# Side-chain replacements in a minibinder against a proteasome activator subunit 4-like protein

The target was the proteasome activator complex subunit 4-like HEAT repeat-like domain-containing protein of Adineta steineri, possibly a single domain of it.

Target sequence: MIESANLIYNRFINKDFVIQVIQMMILDEKNEFDKTQFTMFKCLFRDFGLAFVNNFLEQLCLLIREKNEEKLEGSHRLAAEIITGMIRGSKYWTLEMLNKLWNNVTSILTECFLNLNVETRQSWHKCLEHSIVSCFFF

Starting binder sequence: MKKKELYKKANELADELFDLFIDLANEIKKEKKKKKKDKKKKEKAIELAQKIIEKLRQLHILIYILRR

Predicted structure:
Amino acid sequence: MIESANLIYNRFINKDFVIQVIQMMILDEKNEFDKTQFTMFKCLFRDFGLAFVNNFLEQLCLLIREKNEEKLEGSHRLAAEIITGMIRGSKYWTLEMLNKLWNNVTSILTECFLNLNVETRQSWHKCLEHSIVSCFFF
Amino acid sequence: MKKKELYKKANELADELFDLFIDLANEIKKEKKKKKKDKKKKEKAIELAQKIIEKLRQLHILIYILRR
């Protein structure tokens, strides 16, 4: 099973599930932005919609506000993977849902970009790069 | 608007997006090096961050249009 389509579990997808996913993925590998991880988020947001995105907002704020320098790169890497998944997974949403997505994430991205440093910069560059890659499949 | 023109606009926005990100990274590096309360430079970093986010949002919506 390469893709985890948990349609039978969608009624159990909640904030506790989000916390478990974050705990699993922040400790999974080296602190390197990973296509497999953001693709998992892409598929989840594509399938479960804006309500599932909203469950991540509190955890995203915690990730980007990490104060422990040893955890800083990993927390921002995961936040960047989640945001990339939101952008890539929402391509077929309605325009109204896209506007609501951006209303929810704009402040998070603003805070991230205003606090860029040498440890977080690469993760957010990768987020921008992979968020727009579909523009190059003309 | 024709699809060809929309793809051209998307490529232009992508180029602008990464140029702005480089400018922002350089601007933040200058602020840390000077280590001071340069209000003018903080305002420039805010402007750059806002431009990056707006262009990313525009690209996202443009991809939606192109898939129609």

All structures and binding effects were predicted from computer models of the interface, and none was measured.

## Step 1: L56D+I63R

In the binder's second helix, Leu56 lay against target Ile87, Trp102 and Leu128, and Ile63 against target Lys91 and Cys135. Our read on L56D+I63R was a probable large loss in affinity, and the starting design remained the running best. No reliable bound arrangement emerged. Burying aspartate among hydrophobic residues and bringing arginine near a lysine could both be costly, but their effects were not separated.

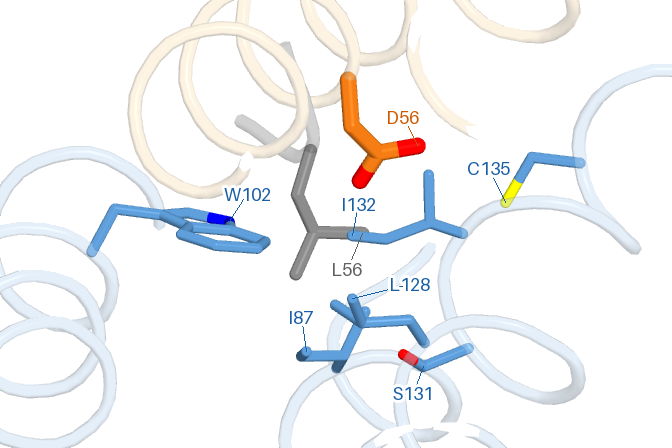
L56D beside target Ile87, Trp102 and Leu128, with the old side chain in gray, the new one in orange and target residues in blue. In every panel, a dashed line is a polar contact in that particular model; a bond that most other predictions lack is treated as absent in the text.

## Step 2: R67Y

Binder Arg67, near the end of the second helix, rested on target Lys91 and Tyr92. R67Y was predicted to leave binding essentially as it was and was not retained. Tyrosine kept the Lys91 contact, lost Tyr92 and hydrogen-bonded to the target's Ser134 backbone, apparently an even exchange.

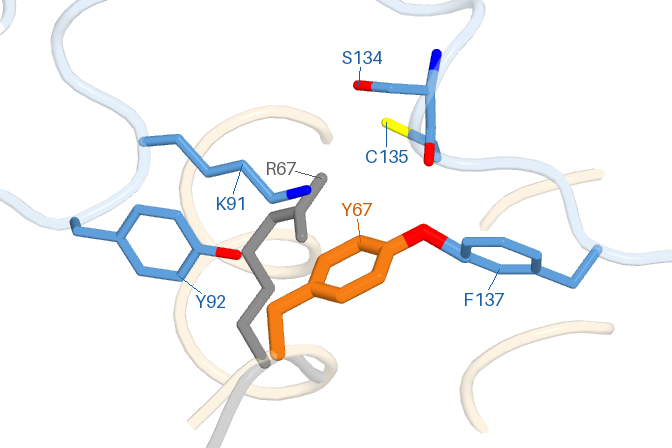
R67Y with target Lys91, Tyr92 and Ser134.

## Step 3: I52K

Ile52, in the binder's second helix, touched target Phe113 and Leu128. For I52K, the computed binding was greatly weakened relative to the running best, and the replacement was discarded. The complex could not be modelled with confidence, perhaps because these nonpolar neighbors offered nothing to offset the charge of a long lysine.

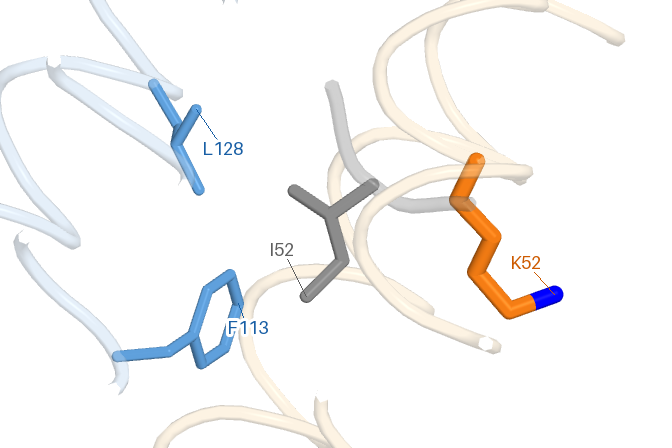
I52K with target Phe113 and Leu128.

## Step 4: A25E

Ala25, in the binder's first helix, only grazed target Arg121. A25E probably made no real difference to predicted affinity and was set aside. Glutamate merely brushed target Leu116 and Arg121, forming no steady salt bridge, while binder Phe21 lost its contact with Arg121.

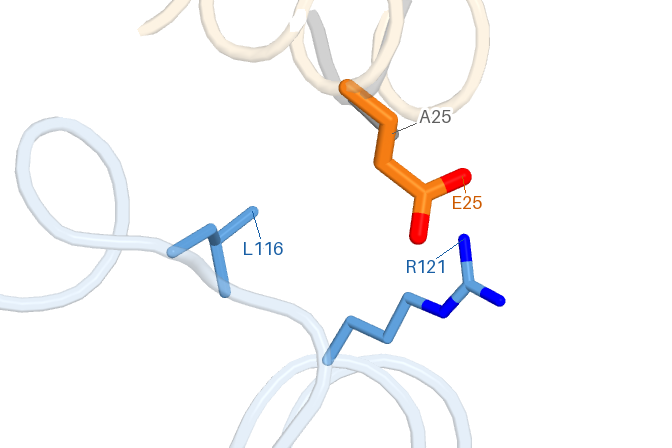
A25E with target Leu116 and Arg121.

## Step 5: I53V

Binder Ile53, in the second helix, sat against target Trp102, Leu109, Thr110 and Phe113. I53V was predicted to strengthen binding greatly, and this design became the running best. Valine exchanged Trp102 for Thr106 and kept the other neighbors, while binder Tyr64 gained a hydrogen bond to the target's Trp93 backbone. Removing a methylene group may have let the helix settle more comfortably while preserving hydrophobic contact.

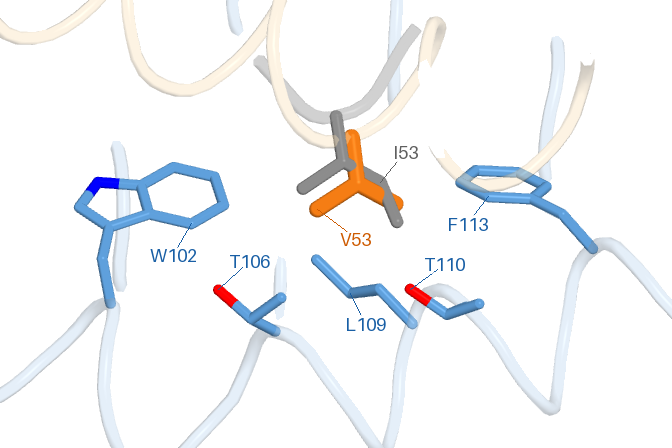
I53V with target Trp102, Thr106, Leu109, Thr110 and Phe113.

## Step 6: L59I

Leu59, in the binder's second helix, contacted target Ile132. With L59I, modelled binding was about unchanged relative to the running best, so leucine stayed. Isoleucine met the same residue, suggesting that either branching pattern suited this hydrophobic contact.

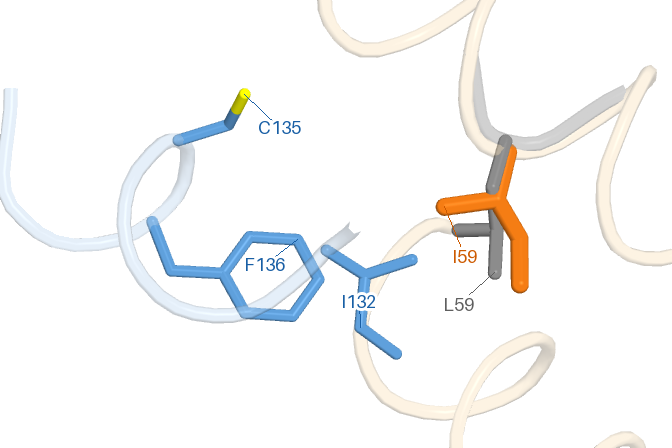
L59I with target Ile132, Cys135 and Phe136.

## Step 7: L56M

Binder Leu56 still nestled among target Ile87, Trp102 and Leu128. Our read on L56M was no real change in predicted affinity, and it was not carried forward. Methionine gave up Ile87 but reached target Leu109, Phe113 and Ile132, and nearby contacts shifted. The pocket seemed to accept a flexible hydrophobic chain without rewarding its wider reach.

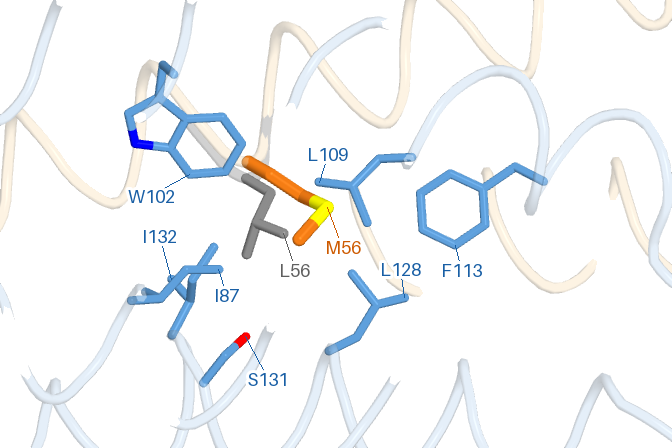
L56M with target Ile87, Trp102, Leu109, Phe113, Leu128 and Ile132.

## Step 8: R68M

Arg68, the binder's terminal residue, lay beyond the helix and had no persistent target contact. R68M was predicted to weaken binding and was dropped. Methionine likewise found no partner, although binder Tyr64 lost a hydrogen bond to the target's Leu95 backbone. Direct contacts did not explain the result.

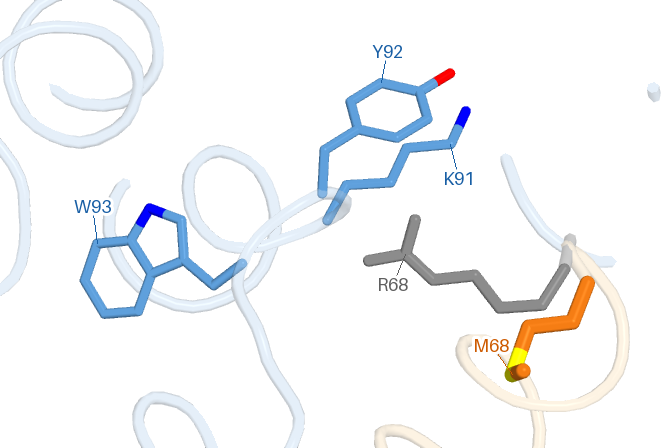
R68M with target Lys91, Tyr92 and Trp93.

## Step 9: F21M

Phe21, in the binder's first helix, was surrounded by target Phe113, Leu116, Arg121, Trp124, His125 and Leu128. Computed binding for F21M fell far below that of the running best, so phenylalanine stayed. Methionine lost Arg121, Trp124 and His125, and more distant contacts also changed. A slender chain probably could not fill the space occupied by a broad aromatic ring.

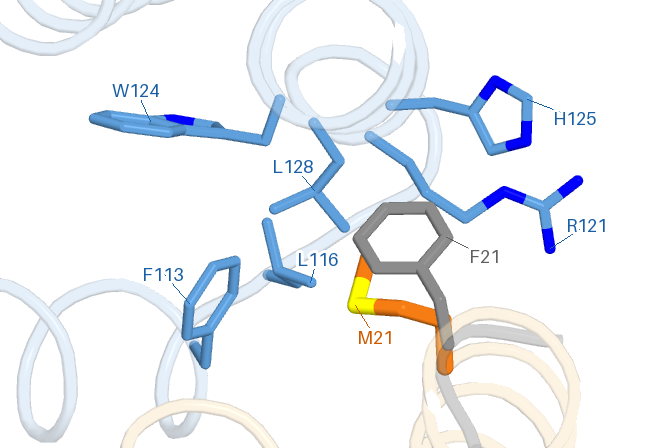
F21M with target Phe113, Leu116, Arg121, Trp124, His125 and Leu128.

## Step 10: R57I

Binder Arg57, in the second helix, leaned on target Trp102 and hydrogen-bonded to target Asn99. We read R57I as a probable large loss in affinity, and it was not retained. Isoleucine still touched Trp102, but the Asn99 bond disappeared, as did that between binder Tyr64 and the target's Leu95 backbone. Arginine's length and charged tip may have suited this partly polar surface better.

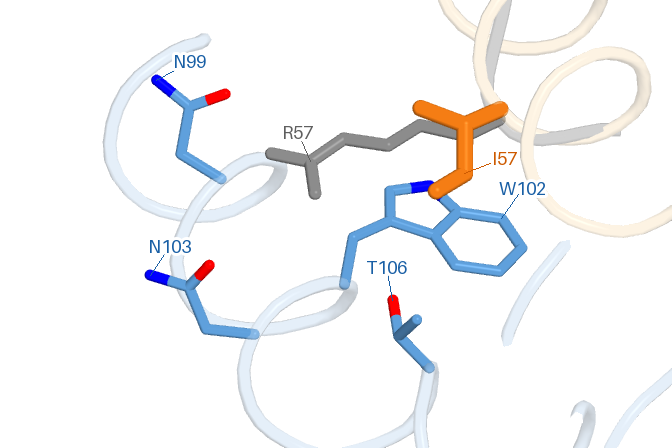
R57I with target Asn99, Trp102 and Asn103.

## Step 11: I52T

In the running best, binder Ile52 contacted only target Phe113. I52T was predicted to strengthen binding and joined I53V in the new running best. Threonine kept that contact, while binder Ala25, Tyr64 and Arg67 gained contacts with target Arg121, Lys91 and Ser134, respectively. Given the lysine result, a compact, uncharged side chain may have allowed the partners to seat better.

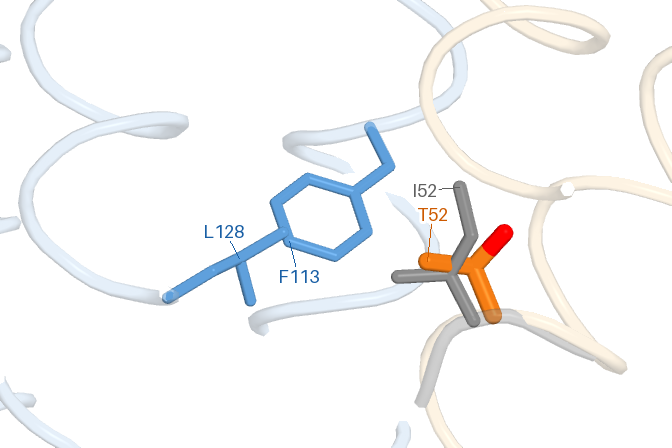
I52T with target Phe113 and Leu128.

## Step 12: I61V

Ile61, in the binder's second helix, made only glancing contact with target Asn99. For I61V, predicted binding was on a par with the running best, which was kept. Valine instead skimmed target Leu98, consistent with a peripheral position that contributed little.

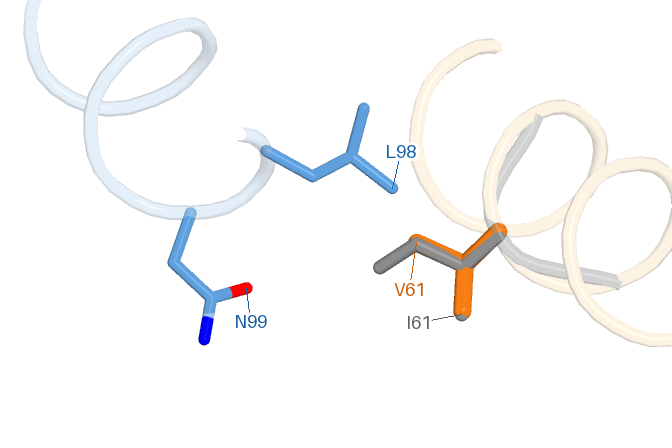
I61V with target Leu98 and Asn99.

## Step 13: R57S

Binder Arg57 now rested on target Trp102 without a steady bond to Asn99. R57S amounted to a probable loss in affinity and was discarded. Serine still touched Trp102, and binder Arg67 shifted from target Ser134 to Cys135. Since arginine was preferred even without the Asn99 bond, its reach or charge along the indole ring may explain its advantage over both serine and isoleucine.

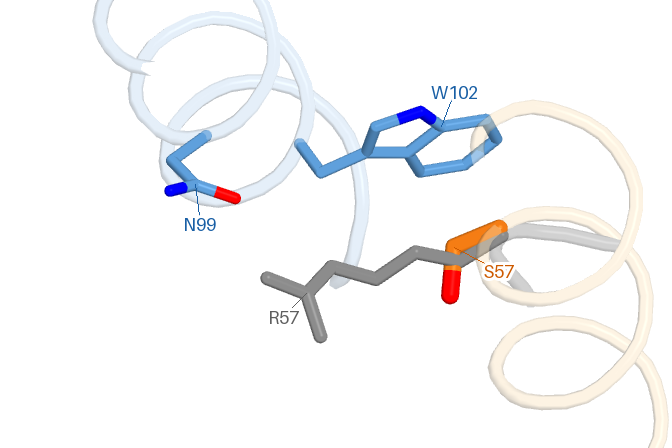
R57S with target Asn99 and Trp102.

## Step 14: E27A+Y64W

Glu27, in the binder's first helix, had no lasting target contact. Binder Tyr64, in the second, touched target Lys91, Trp93 and Leu98 and hydrogen-bonded to the Trp93 and Leu95 backbones. E27A+Y64W was predicted to strengthen binding, and both replacements entered the running best.

Ala27 made no steady contact either. Trp64 spread across target Lys91, Thr94, Leu95 and Leu98 and hydrogen-bonded to the Lys91 and Trp93 backbones. The larger ring may have covered this loop and helix junction better, and alanine may have stabilized the binder's helix, but neither replacement was tested alone.

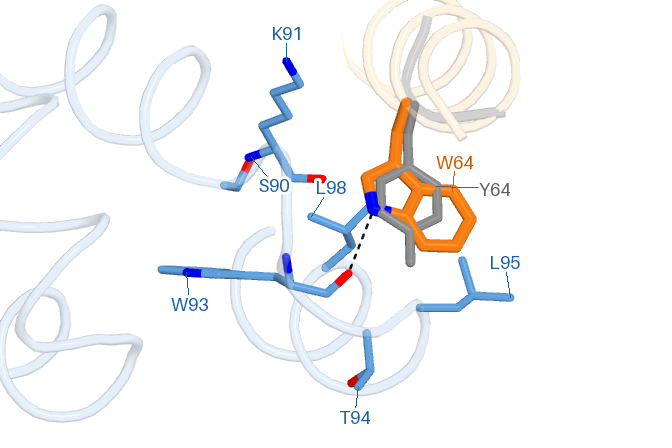
Y64W with target Lys91, Trp93, Thr94, Leu95 and Leu98.

## Step 15: F18Y

Phe18, in the binder's first helix, lay along target His125, Leu128, Glu129 and Ile132. Computed binding with F18Y was about level with the running best, and phenylalanine was kept. Tyrosine retained only Ile132, and the contacts did not explain why this narrowing cost so little.

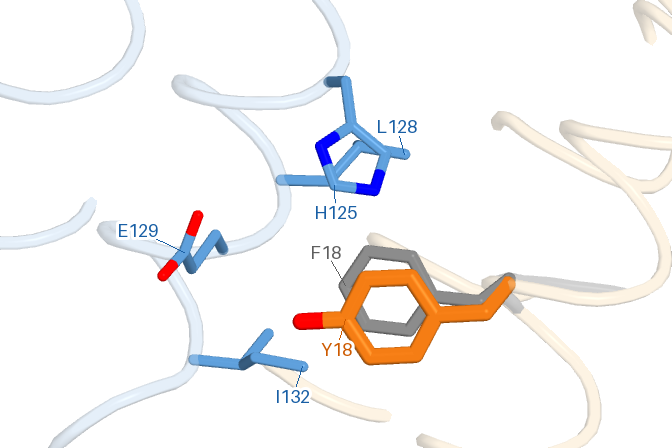
F18Y with target His125, Leu128, Glu129 and Ile132.

## Step 16: F18Y+N26T

Binder Phe18 had the same neighbors as before, and Asn26, also in the first helix, had no regular target partner. Our read on F18Y+N26T was no real difference in predicted affinity, and neither was adopted. Tyr18 again touched only target Ile132, Thr26 stayed unengaged, and binder Ala25 lost target Arg121. Comparison with F18Y alone suggested that N26T mattered little.

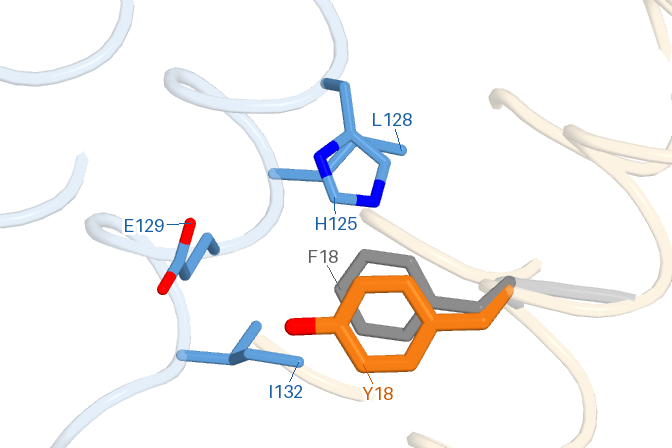
F18Y, from F18Y+N26T, with target His125, Leu128, Glu129 and Ile132.

## Step 17: F21Y

Binder Phe21 still occupied the pocket running from target Phe113 to Leu128. F21Y was predicted to leave binding much as it was and was not carried forward. Unlike methionine, tyrosine preserved all the ring's contacts, and it added hydrogen bonds to the target's Arg121 and His125 backbones. These may only have repaid the cost of removing water from the hydroxyl.

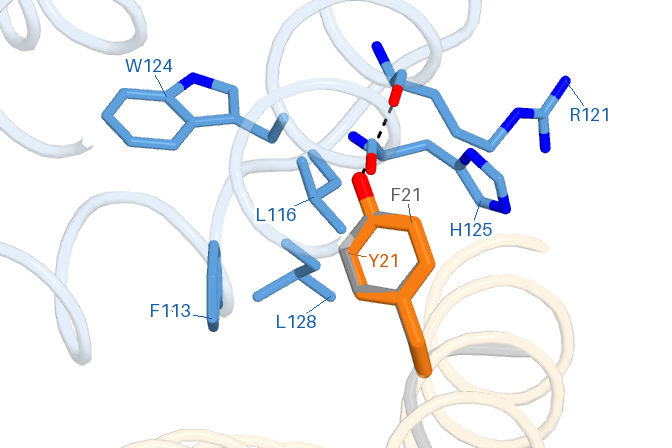
F21Y with target Phe113, Arg121, Trp124 and His125.

## Step 18: F21Y+A25P

Binder Phe21 filled the same pocket, and Ala25, one helical turn away, touched target Arg121. With F21Y+A25P, modelled binding was weakened relative to the running best, and the pair was discarded. Pro25 still met Arg121, while Tyr21 kept its backbone hydrogen bonds but no longer nestled against that residue. Because F21Y alone had been neutral, proline was the likely cause, probably by distorting the helix.

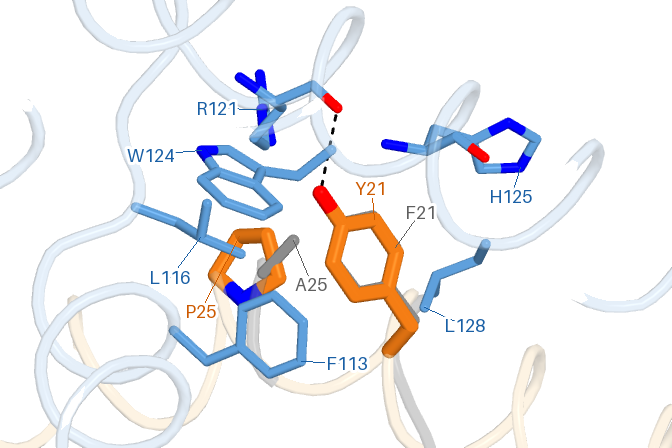
F21Y+A25P with target Leu116, Arg121, Trp124 and His125.

## The final design and the target's preferences

The best design overall came from step 14 and carried E27A+I52T+I53V+Y64W. Its interface was modelled with confidence, and its predicted binding was far stronger than that of the starting design.

Final binder sequence: MKKKELYKKANELADELFDLFIDLANAIKKEKKKKKKDKKKKEKAIELAQKTVEKLRQLHILIWILRR

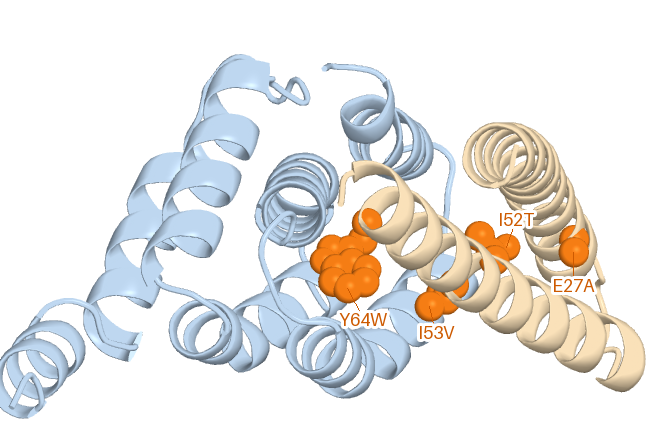
The whole final complex, with the target in pale blue, the binder in pale orange and the side chains that differ from the start as orange spheres.

The predictions favored a largely hydrophobic face built from both binder helices. Binder position 21 needed an aromatic ring, phenylalanine or tyrosine, in the pocket around target Phe113, Trp124 and Leu128. Position 56 accepted leucine or methionine near target Trp102, and position 59 leucine or isoleucine against Ile132. Beside target Phe113, smaller branched residues were preferred, with threonine at 52 and valine at 53.

Toward the binder's C-terminal end, the predictions favored arginine at 57 against target Trp102 and, for unclear reasons, at 68. Tryptophan at 64, near target Lys91 and Leu98, was favored when introduced with alanine at 27. Binder His60 hydrogen-bonded to target Ser90, Trp102 and the Ile87 backbone but was never varied. Positions 18, 26, 61 and 67 tolerated the replacements tried.

The models argued against lysine at 52, aspartate at 56 combined with arginine at 63, removal of the ring at 21, isoleucine or serine at 57, and probably proline at 25. Extra contacts or hydrogen bonds did not by themselves raise predicted affinity.